Client: The target is a chromo domain-containing protein from rosids.

Target sequence: MKDLSRDESKRAPITVVTAFDKDVEYILADRVIQKRGVPNYTEYLVKWKGLPDSEVSWERGDTLWQFTEHIQQYKDEDATMTS

Starting antibody Fv: VH: EVQLQQSGAELVKPGASVKLSCTASGFTVRFHYMHWVKQRPEQGLEWIGRIFPVIGELKYDPKFQGKATITADTSSNTAYLQLSSLTSEDTAVYYCARGTNMGYWGQGTTLTVSS VL: DIVLTQSQKFMSTSVGDRVSVTCKASQNYGNQVAWYQQKPGQSPKALIYSATSRFSGVPDRFTGSGSGTDFTLTISNVQSEDLAEYFCQQQTPTNVTFGGGTKLEIK

Here is the predicted structure of the unmutated complex.
């Protein structure tokens, strides 16, 4: 029998330290994702510290729980009006 | 701090093309949405399109496809709007704006297409 | 195609009053709705984003509300400097659309 079921919850990779070694330099943008059958969620465009610009990536807000200060700084800066 | 400085007023003939500029200071255009917006006298605001250089995004309102070309030059930190085949309908003030929520606006450039 | 309708093109009020500027979307494209103020001879100035959130520096007498297709900008305790035109704006993933504007006069 072929069991291809993965645990429905995330399985911690053997390199969990590697996933946490990536650090956020800036949040550049946000967008709301609307898909049928899925609650809306926010993605953030992340510039990673020490990585080239080609490595910017859209990340789900719920995966960025360690970087709430960067997200808040982005929101404050993007929501600053000019005269 | 953050500023968007737009190029000066233009007076052009019908049928010509024009290239308007928006030079940023206090940030790099490479990492931001840069929008262009048209406003005719006694009329509202019309979104033309936007560019996000680092991700290569370029979007236009369908009304401006074929009329407008948006570019950015990261070395000069400048966004551009080129308008082709000008007519009197293109006489307007053109604004650039920055950000997901368009919080920063340039001072506007007046374009007059001679009658 | 999304259309934003501001059904009143002109509104008149008095200092100290409360006024509401309305904006109706032709379809429900979510709550990525913003409000902008434009005084004569000036660039637009951002007031509200995401239907209800104030930009930094915007007085708390400016309040955004609504969801779905119906959105409102309410100005409490109107001041003389609120003489302006007000535009709503909605974003979708591919497009941005402005309402036609509402000019607010202060008696």
């Amino acid at each position: 029998m072929k069991d291809l079921s993965r645990d429905e919850s995330k399985r911690a990779p053997i390199t969990v330290v590697t996933a946490f070694d990536k650090d956020v330099e800036y949040i550049l943008a946000d967008r709301v994702i609307q898909k049928r059958g899925v609650p809306n969620y926010t993605e953030y465009l992340v510039k990673w510290k020490g990585l080239p610009d080609s490595e910017v990536s859209w990340e789900r807000g719920d995966t960025l729980w360690q970087f709430t200060e960067h997200i808040q700084q982005y929101k404050d800066e993007d929501a600053t009006m000019t005269s | 701090e953050v500023q968007l400085q737009q190029s000066g007023a233009e007076l052009v003939k019908p049928g010509a093309s024009v290239k308007l500029s928006c030079t940023a200071s206090g940030f790099t255009v490479r990492f931001h949405y840069m929008h262009w917006v048209k406003q005719r006298p006694e009329q509202g605001l019309e979104w033309i399109g936007r560019i996000f250089p680092v991700i290569g995004e370029l979007k236009y309102d369908p009304k401006f496809q074929g009329k407008a070309t948006i570019t950015a030059d990261t070395s000069s930190n400048t966004a551009y709007l080129q308008l082709s085949s000008l007519t009197s309908e293109d006489t307007a003030v053109y604004y650039c704006a920055r950000g997901t929520n368009m919080g920063y606006w340039g001072q506007g450039t007046t374009l007059t297409v001679s009658s | 195609d999304i259309v934003l309708t501001q059904s009143q093109k002109f509104m008149s009020t008095s200092v100290g009053d409360r006024v509401s500027v309305t904006c109706k979307a032709s379809q429900n494209y979510g709550n990525q709705v913003a409000w902008y103020q434009q005084k004569p001879g000036q660039s637009p100035k951002a007031l509200i984003y995401s239907a209800t959130s104030r930009f930094s520096g915007v007085p708390d007498r400016f309040t955004g509300s609504g969801s779905g297709t119906d959105f409102t900008l309410t100005i409490s305790n109107v001041q003389s400097e609120d003489l302006a035109e007000y535009f709503c704006q909605q974003q979708t993933p591919t497009n941005v659309t402005f309402g036609g504007g509402t000019k607010l006069e202060i008696k």

Consultant: All structures and effects discussed here come from computational prediction, and real binding may differ.

Client: Numbering sequentially along the antibody's heavy chain (HC) and light chain (LC), what do HC R30V, HC G99N and LC Q32Y do?

Consultant: They are predicted to be strongly deleterious. In the parent sequence, HC R30 forms a salt bridge with target D53, HC G99 grazes target D78, and LC Q32 rests against target V32. The mutant cannot be placed reliably, so the responsible mutation is unclear.

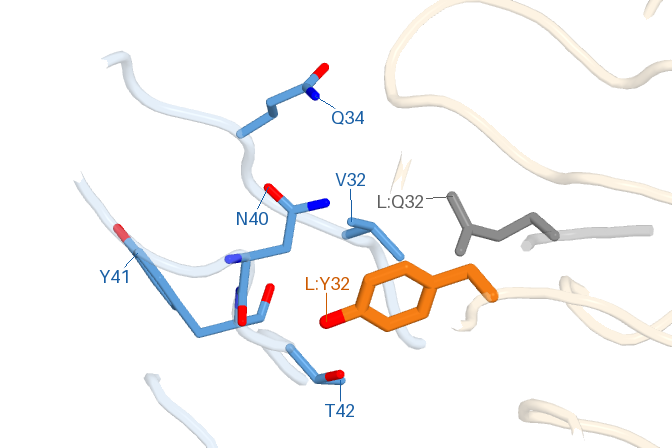
LC Q32Y near target V32, Q34 and N40, with the old side chain gray, the new one orange and target residues blue. Dashes in these pictures mark polar contacts in a single prediction; the text follows the consensus of the predictions, so the two can differ.

Client: What about HC I55F with HC G103F?

Consultant: This pair is predicted to be very harmful. HC I55 originally touches target L45, and HC G103 makes a backbone hydrogen bond with target T82. The rings may be too bulky, but there is no dependable model of the complex to confirm that.

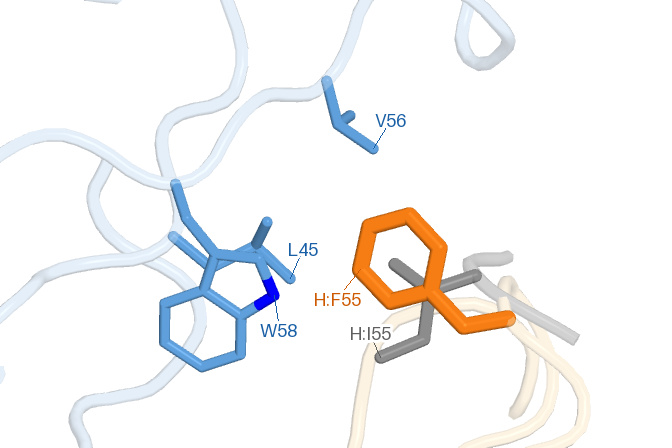
HC I55F beside target L45, V56 and W58.

Client: And HC R30G, HC G103R and LC F55I?

Consultant: Together they are predicted to be deleterious. HC G30 gives up the salt bridge to target D53, and LC I55 loses the phenylalanine's packing against target A79, T80 and M81. HC R103 reaches target D76 and D78 instead of T82, and the antibody shifts.

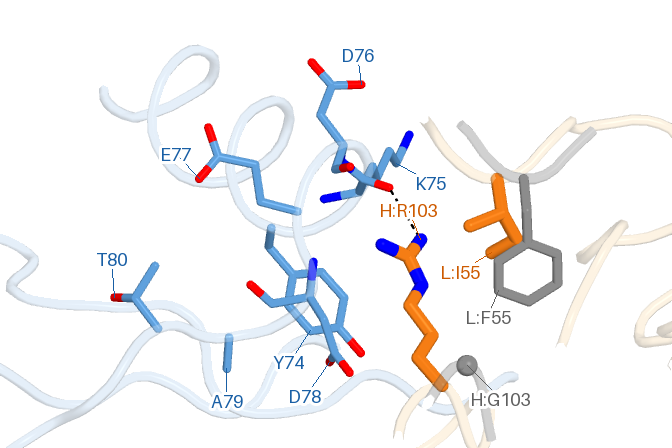
HC G103R and LC F55I with target residues Y74 through T80.

Client: How do HC F52K, HC G99S and HC N101Q fare?

Consultant: The combination is predicted to be severely harmful. It replaces the HC F52 ring, which lies against target A29 and L45, and lengthens HC N101, which hydrogen-bonds to target D78. No trustworthy pose emerges, leaving the new contacts unknown.

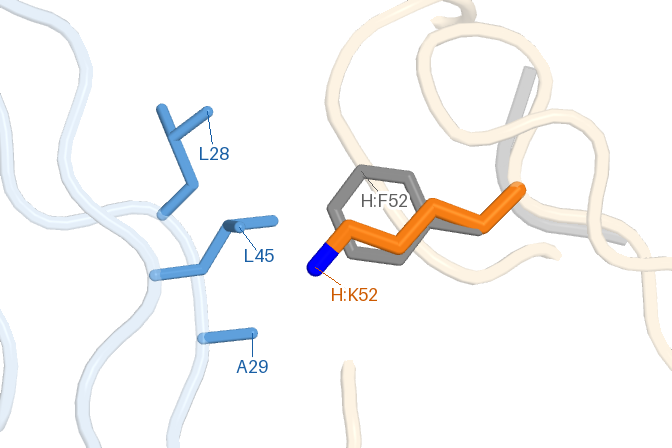
HC F52K laid onto the parent's pose, near target L28, A29 and L45.

Client: What happens with HC G99D and LC Y49K?

Consultant: They are predicted to be highly deleterious. HC G99 sits beside target D78, where an added acid might be repelled, and LC Y49 packs against target A79. Since the mutant's placement is uncertain, repulsion is only a possibility.

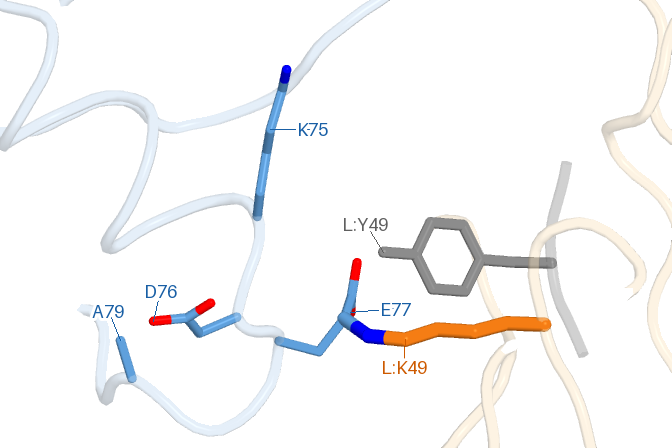
LC Y49K near target K75, D76, E77 and A79.

Client: Suppose we take HC G103L and LC Y49W.

Consultant: That is predicted to be very harmful. HC L103 trades the backbone bond with target T82 for packing against E77 and D78, while LC W49 meets target K75 instead of A79. In the shifted pose, HC Y104 lets go of target T80 and T82.

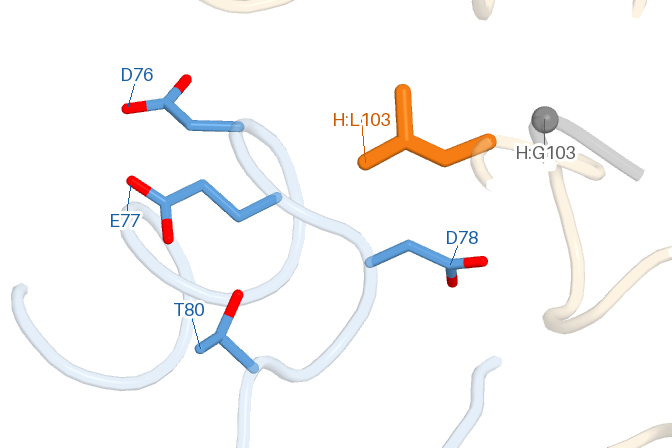
HC G103L among target D76, E77, D78 and T80.

Client: What of HC F31L with HC T100Y?

Consultant: These mutations are predicted to be strongly deleterious. In the parent sequence, HC F31 contacts target L28 and D53, while HC T100 touches target D30 and hydrogen-bonds to Y74 and D78. Tyrosine may not fit the threonine's niche, although the mutant has no reliable pose to inspect.

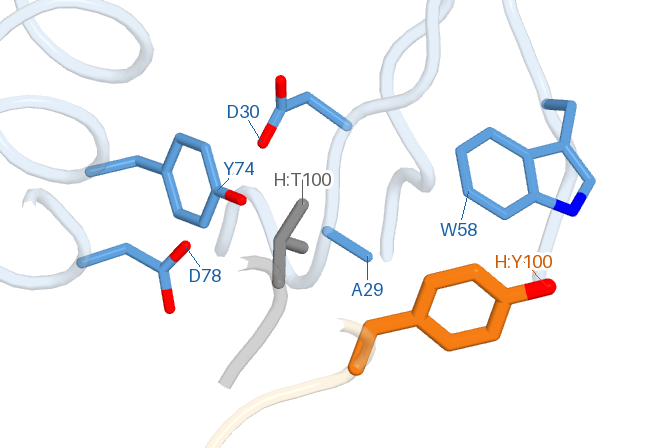
HC T100Y with target A29, D30, W58, Y74 and D78.

Client: And HC F31H, HC T100Y and LC F55R together?

Consultant: The set is predicted to be severely harmful. HC H31 hydrogen-bonds to target D53, but HC Y100 abandons the threonine's partners for target T80. LC R55 swaps aromatic packing for a bond to the target E77 backbone. The antibody moves, and HC N101 loses both bonds to target D78, which the new contacts apparently cannot offset.

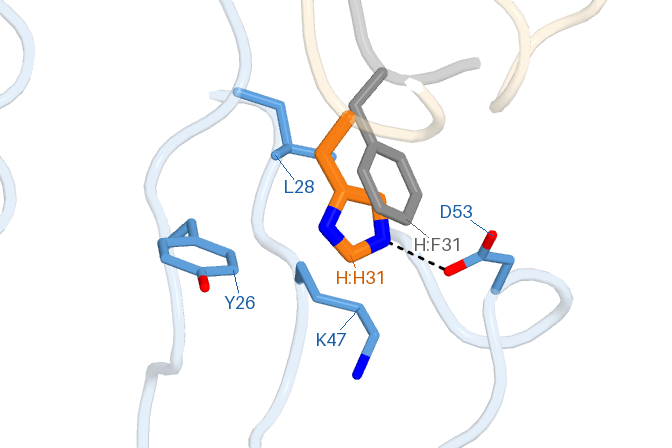
HC F31H beside target Y26, L28, K47 and D53.

Client: What does HC F31L do alongside HC N101R?

Consultant: This pairing is predicted to be beneficial, and the mutant replaces the starting design as the parent sequence. HC R101 keeps the backbone bond to target D78 and forms salt bridges with both D30 and D78. A long, positive side chain plausibly suits those neighbouring acids. HC L31 packs against target Y26 and L28 rather than L28 and D53, and HC W105 gains a backbone bond to target T82. Either mutation could contribute.

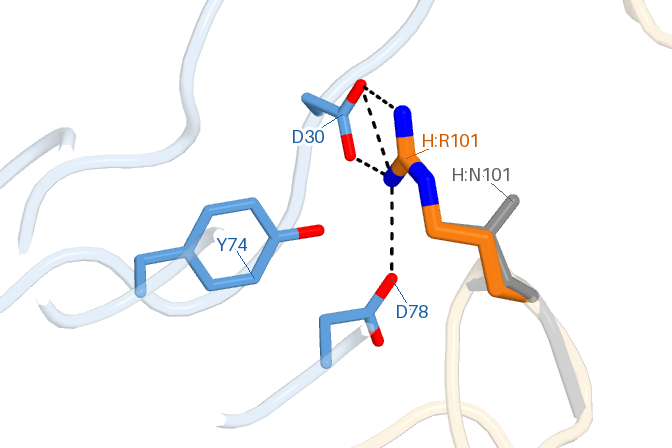
HC N101R with target D30, Y74 and D78.

Client: How about HC R30K and HC P53A?

Consultant: They are predicted to be neutral, so the parent sequence stays. Lysine preserves the positive charge and the salt bridge to target D53. Neither proline nor alanine at HC 53 makes lasting contact with the target.

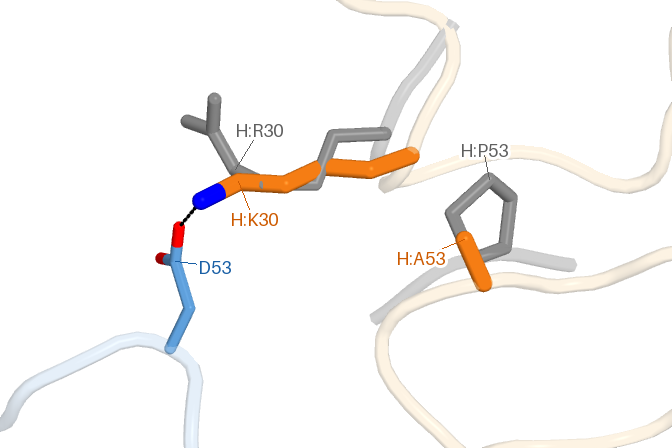
HC R30K and HC P53A with target D53.

Client: What follows from HC L31K and HC R101N?

Consultant: The result is predicted to be harmful. HC K31 still touches target L28 and hydrogen-bonds to Y26. HC N101 bonds to target D78 but, being uncharged, forfeits both salt bridges, and the backbone bonds to target T82 also disappear. This supports a role for the arginine without isolating it.

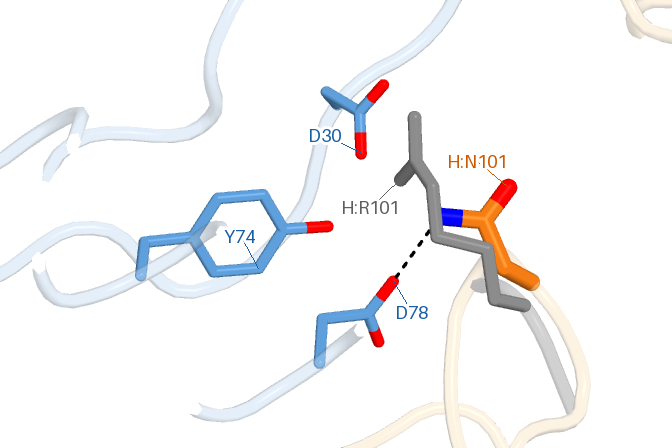
HC R101N near target D30, Y74 and D78.

Client: Consider HC V54I, LC T92D and LC P93I.

Consultant: These are predicted to be helpful, and all three enter the parent sequence. HC V54 touches only target D53, whereas the longer isoleucine also reaches L28 and V56. Neighbouring HC I55 picks up target V56 too, though LC Y29 loses a backbone bond to target Q34. LC 92 still makes no stable contact, and LC I93 only brushes target R31, V32 and I33. Fuller hydrophobic packing is a reasonable explanation, but the LC mutations may share the credit.

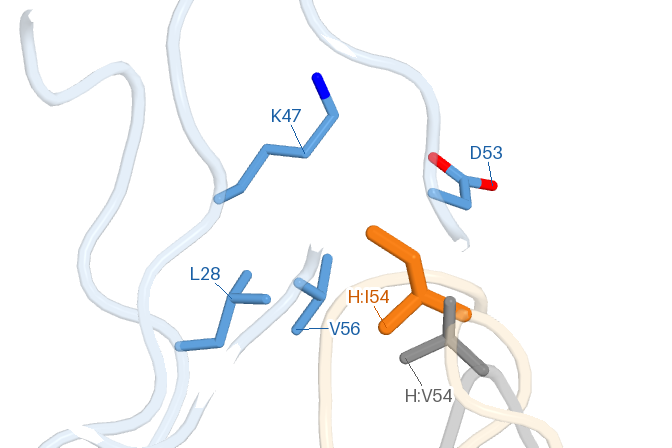
HC V54I among target L28, K47, D53 and V56.

Client: What is expected of HC T100M with LC Y29I?

Consultant: The two are predicted to be deleterious together. HC M100 keeps the backbone bond to target D78 and packs against A29 instead of D30, but it has no hydroxyl to bond with target Y74. LC I29 scarcely reaches target Q34, where the tyrosine rests in the parent.

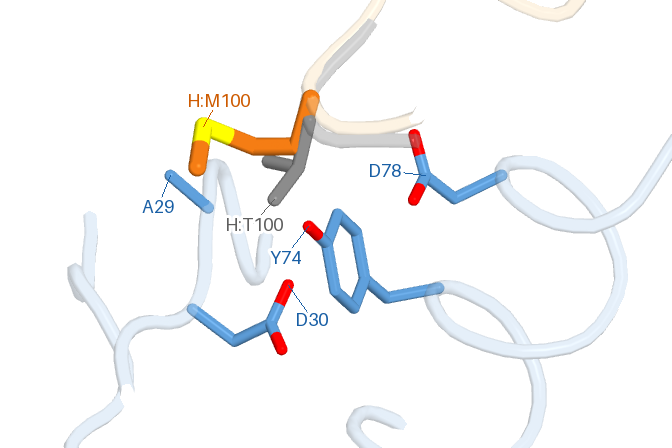
HC T100M beside target A29, D30, Y74 and D78.

Client: And HC R30Y plus HC L31I?

Consultant: That change is predicted to be harmless, with no gain, and is not kept. HC Y30 replaces the salt bridge to target D53 with a hydrogen bond and packing, suggesting that charge is not essential there. HC I31 holds target L28 but loses Y26.

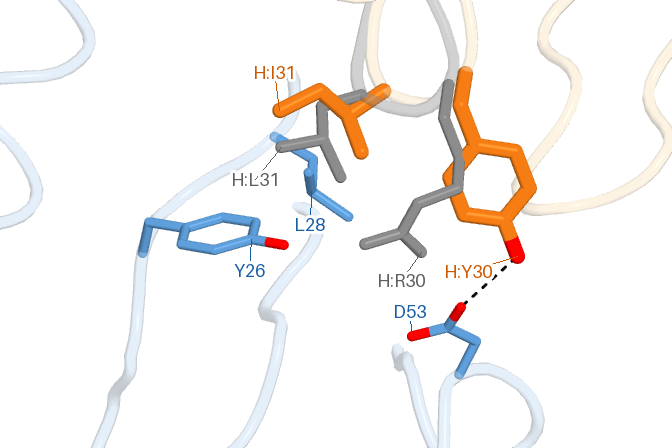
HC L31I and HC R30Y with target Y26, L28 and D53.

Client: Where do HC Y104D and LC F55Y lead?

Consultant: They are predicted to be harmful. HC Y104 hydrogen-bonds to target T80 and lies along T80, M81 and T82, a stretch the short aspartate hardly reaches. LC Y55 retains target A79 but drops T80 and M81. HC R101 also loses its backbone bond to target D78, so the hold on the target's tail appears to loosen.

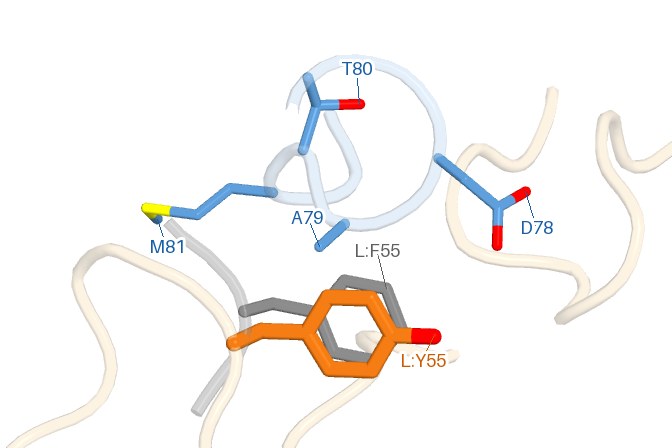
LC F55Y near target D78, A79, T80 and M81.

Client: What about HC F52K with HC Y104Q?

Consultant: This combination is predicted to be deleterious. HC K52 still touches target L28 and L45 and bonds to the L28 backbone, but loses A29. HC Q104 bonds to the target T80 backbone without the tyrosine's broad packing. The cost may come from that lost packing, from placing a charge beside leucines, or both.

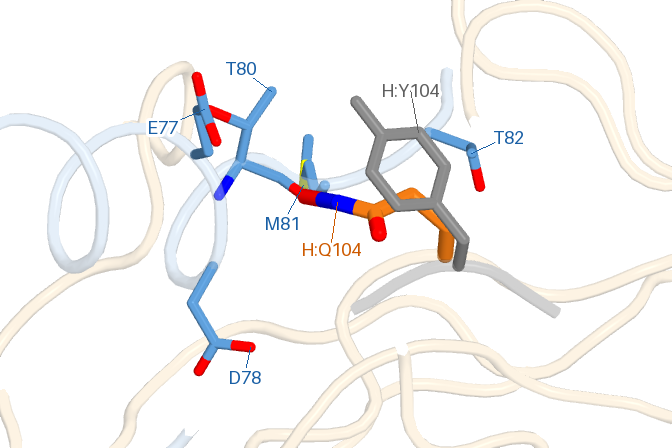
HC Y104Q with target E77, D78, T80, M81 and T82.

Client: How do HC T100F and HC G103S compare with the parent sequence?

Consultant: They are predicted to be very harmful. HC F100 merely skims target D30 and Y74, with neither of the threonine's hydrogen bonds. HC S103 lacks the glycine's backbone bond to target T82. Farther away, HC I55 comes off target L45 and V56.

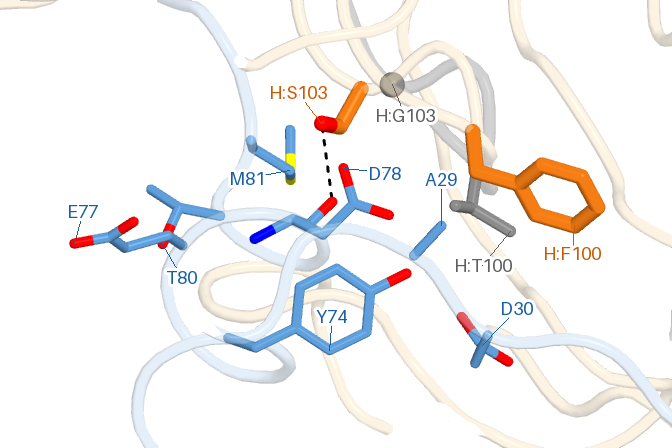
HC T100F and HC G103S near target D30, Y74, E77 and D78.

Client: And HC F52L with LC T94D?

Consultant: The pair is predicted to be beneficial and joins the parent sequence. HC L52 only grazes target L45, where phenylalanine packs against L28, A29 and L45, and LC 94 has no steady contact before or after. Those local contacts do not explain the gain. Small adjustments elsewhere might: HC I54 reaches target K47, HC R98 bonds to the target E77 backbone, and HC R101 touches target A79. In exchange, HC I54 leaves target V56 and HC I55 leaves target L45.

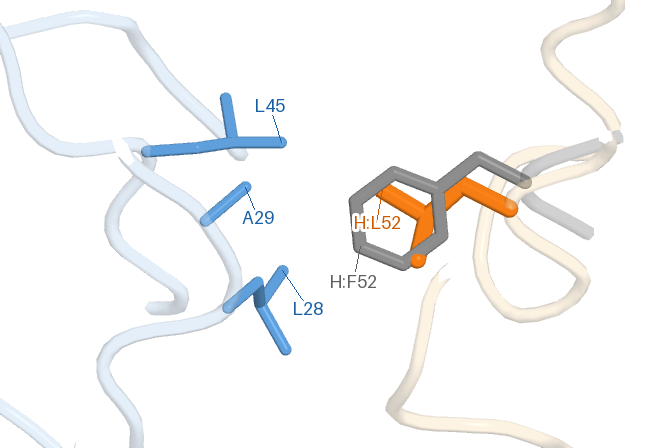
HC F52L beside target L28, A29 and L45.

Client: Which design comes out best overall?

Consultant: The one carrying HC F31L, F52L, V54I and N101R with LC T92D, P93I and T94D. Together these are predicted to be strongly beneficial relative to the start, and the interface is modelled with confidence.

Final sequence: VH: EVQLQQSGAELVKPGASVKLSCTASGFTVRLHYMHWVKQRPEQGLEWIGRILPIIGELKYDPKFQGKATITADTSSNTAYLQLSSLTSEDTAVYYCARGTRMGYWGQGTTLTVSS VL: DIVLTQSQKFMSTSVGDRVSVTCKASQNYGNQVAWYQQKPGQSPKALIYSATSRFSGVPDRFTGSGSGTDFTLTISNVQSEDLAEYFCQQQDIDNVTFGGGTKLEIK

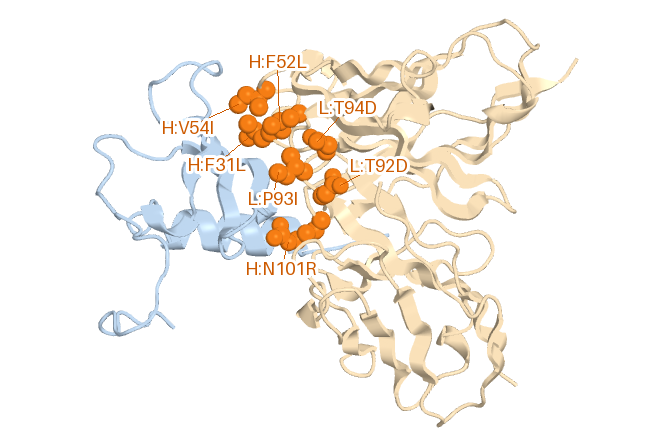
The whole final complex, with the target pale blue, the antibody pale orange and side chains that differ from the start as orange spheres.

Client: So what does this target want from a binder?

Consultant: The predictions favor positive charge facing its acids: HC R101 between target D30 and D78, and HC R98 at target E77. Opposite target D53, HC 30 accepts arginine, lysine or a hydrogen-bonding tyrosine. Aliphatic side chains at HC 31, 54 and 55 suit the patch around target Y26, L28 and V56. Along the target's tail, from A79 to T82, the favored residues are aromatic: HC Y104, LC Y49 and LC F55.

The predictions also favor a small, hydrogen-bonding threonine at HC 100, facing target Y74, and glycines at HC 99 and 103. Every mutant with a larger residue at one of these three positions fares worse, as do those with lysine at HC 52 or no ring at HC 104. Those are the changes to avoid, bearing in mind that each appears only alongside other mutations.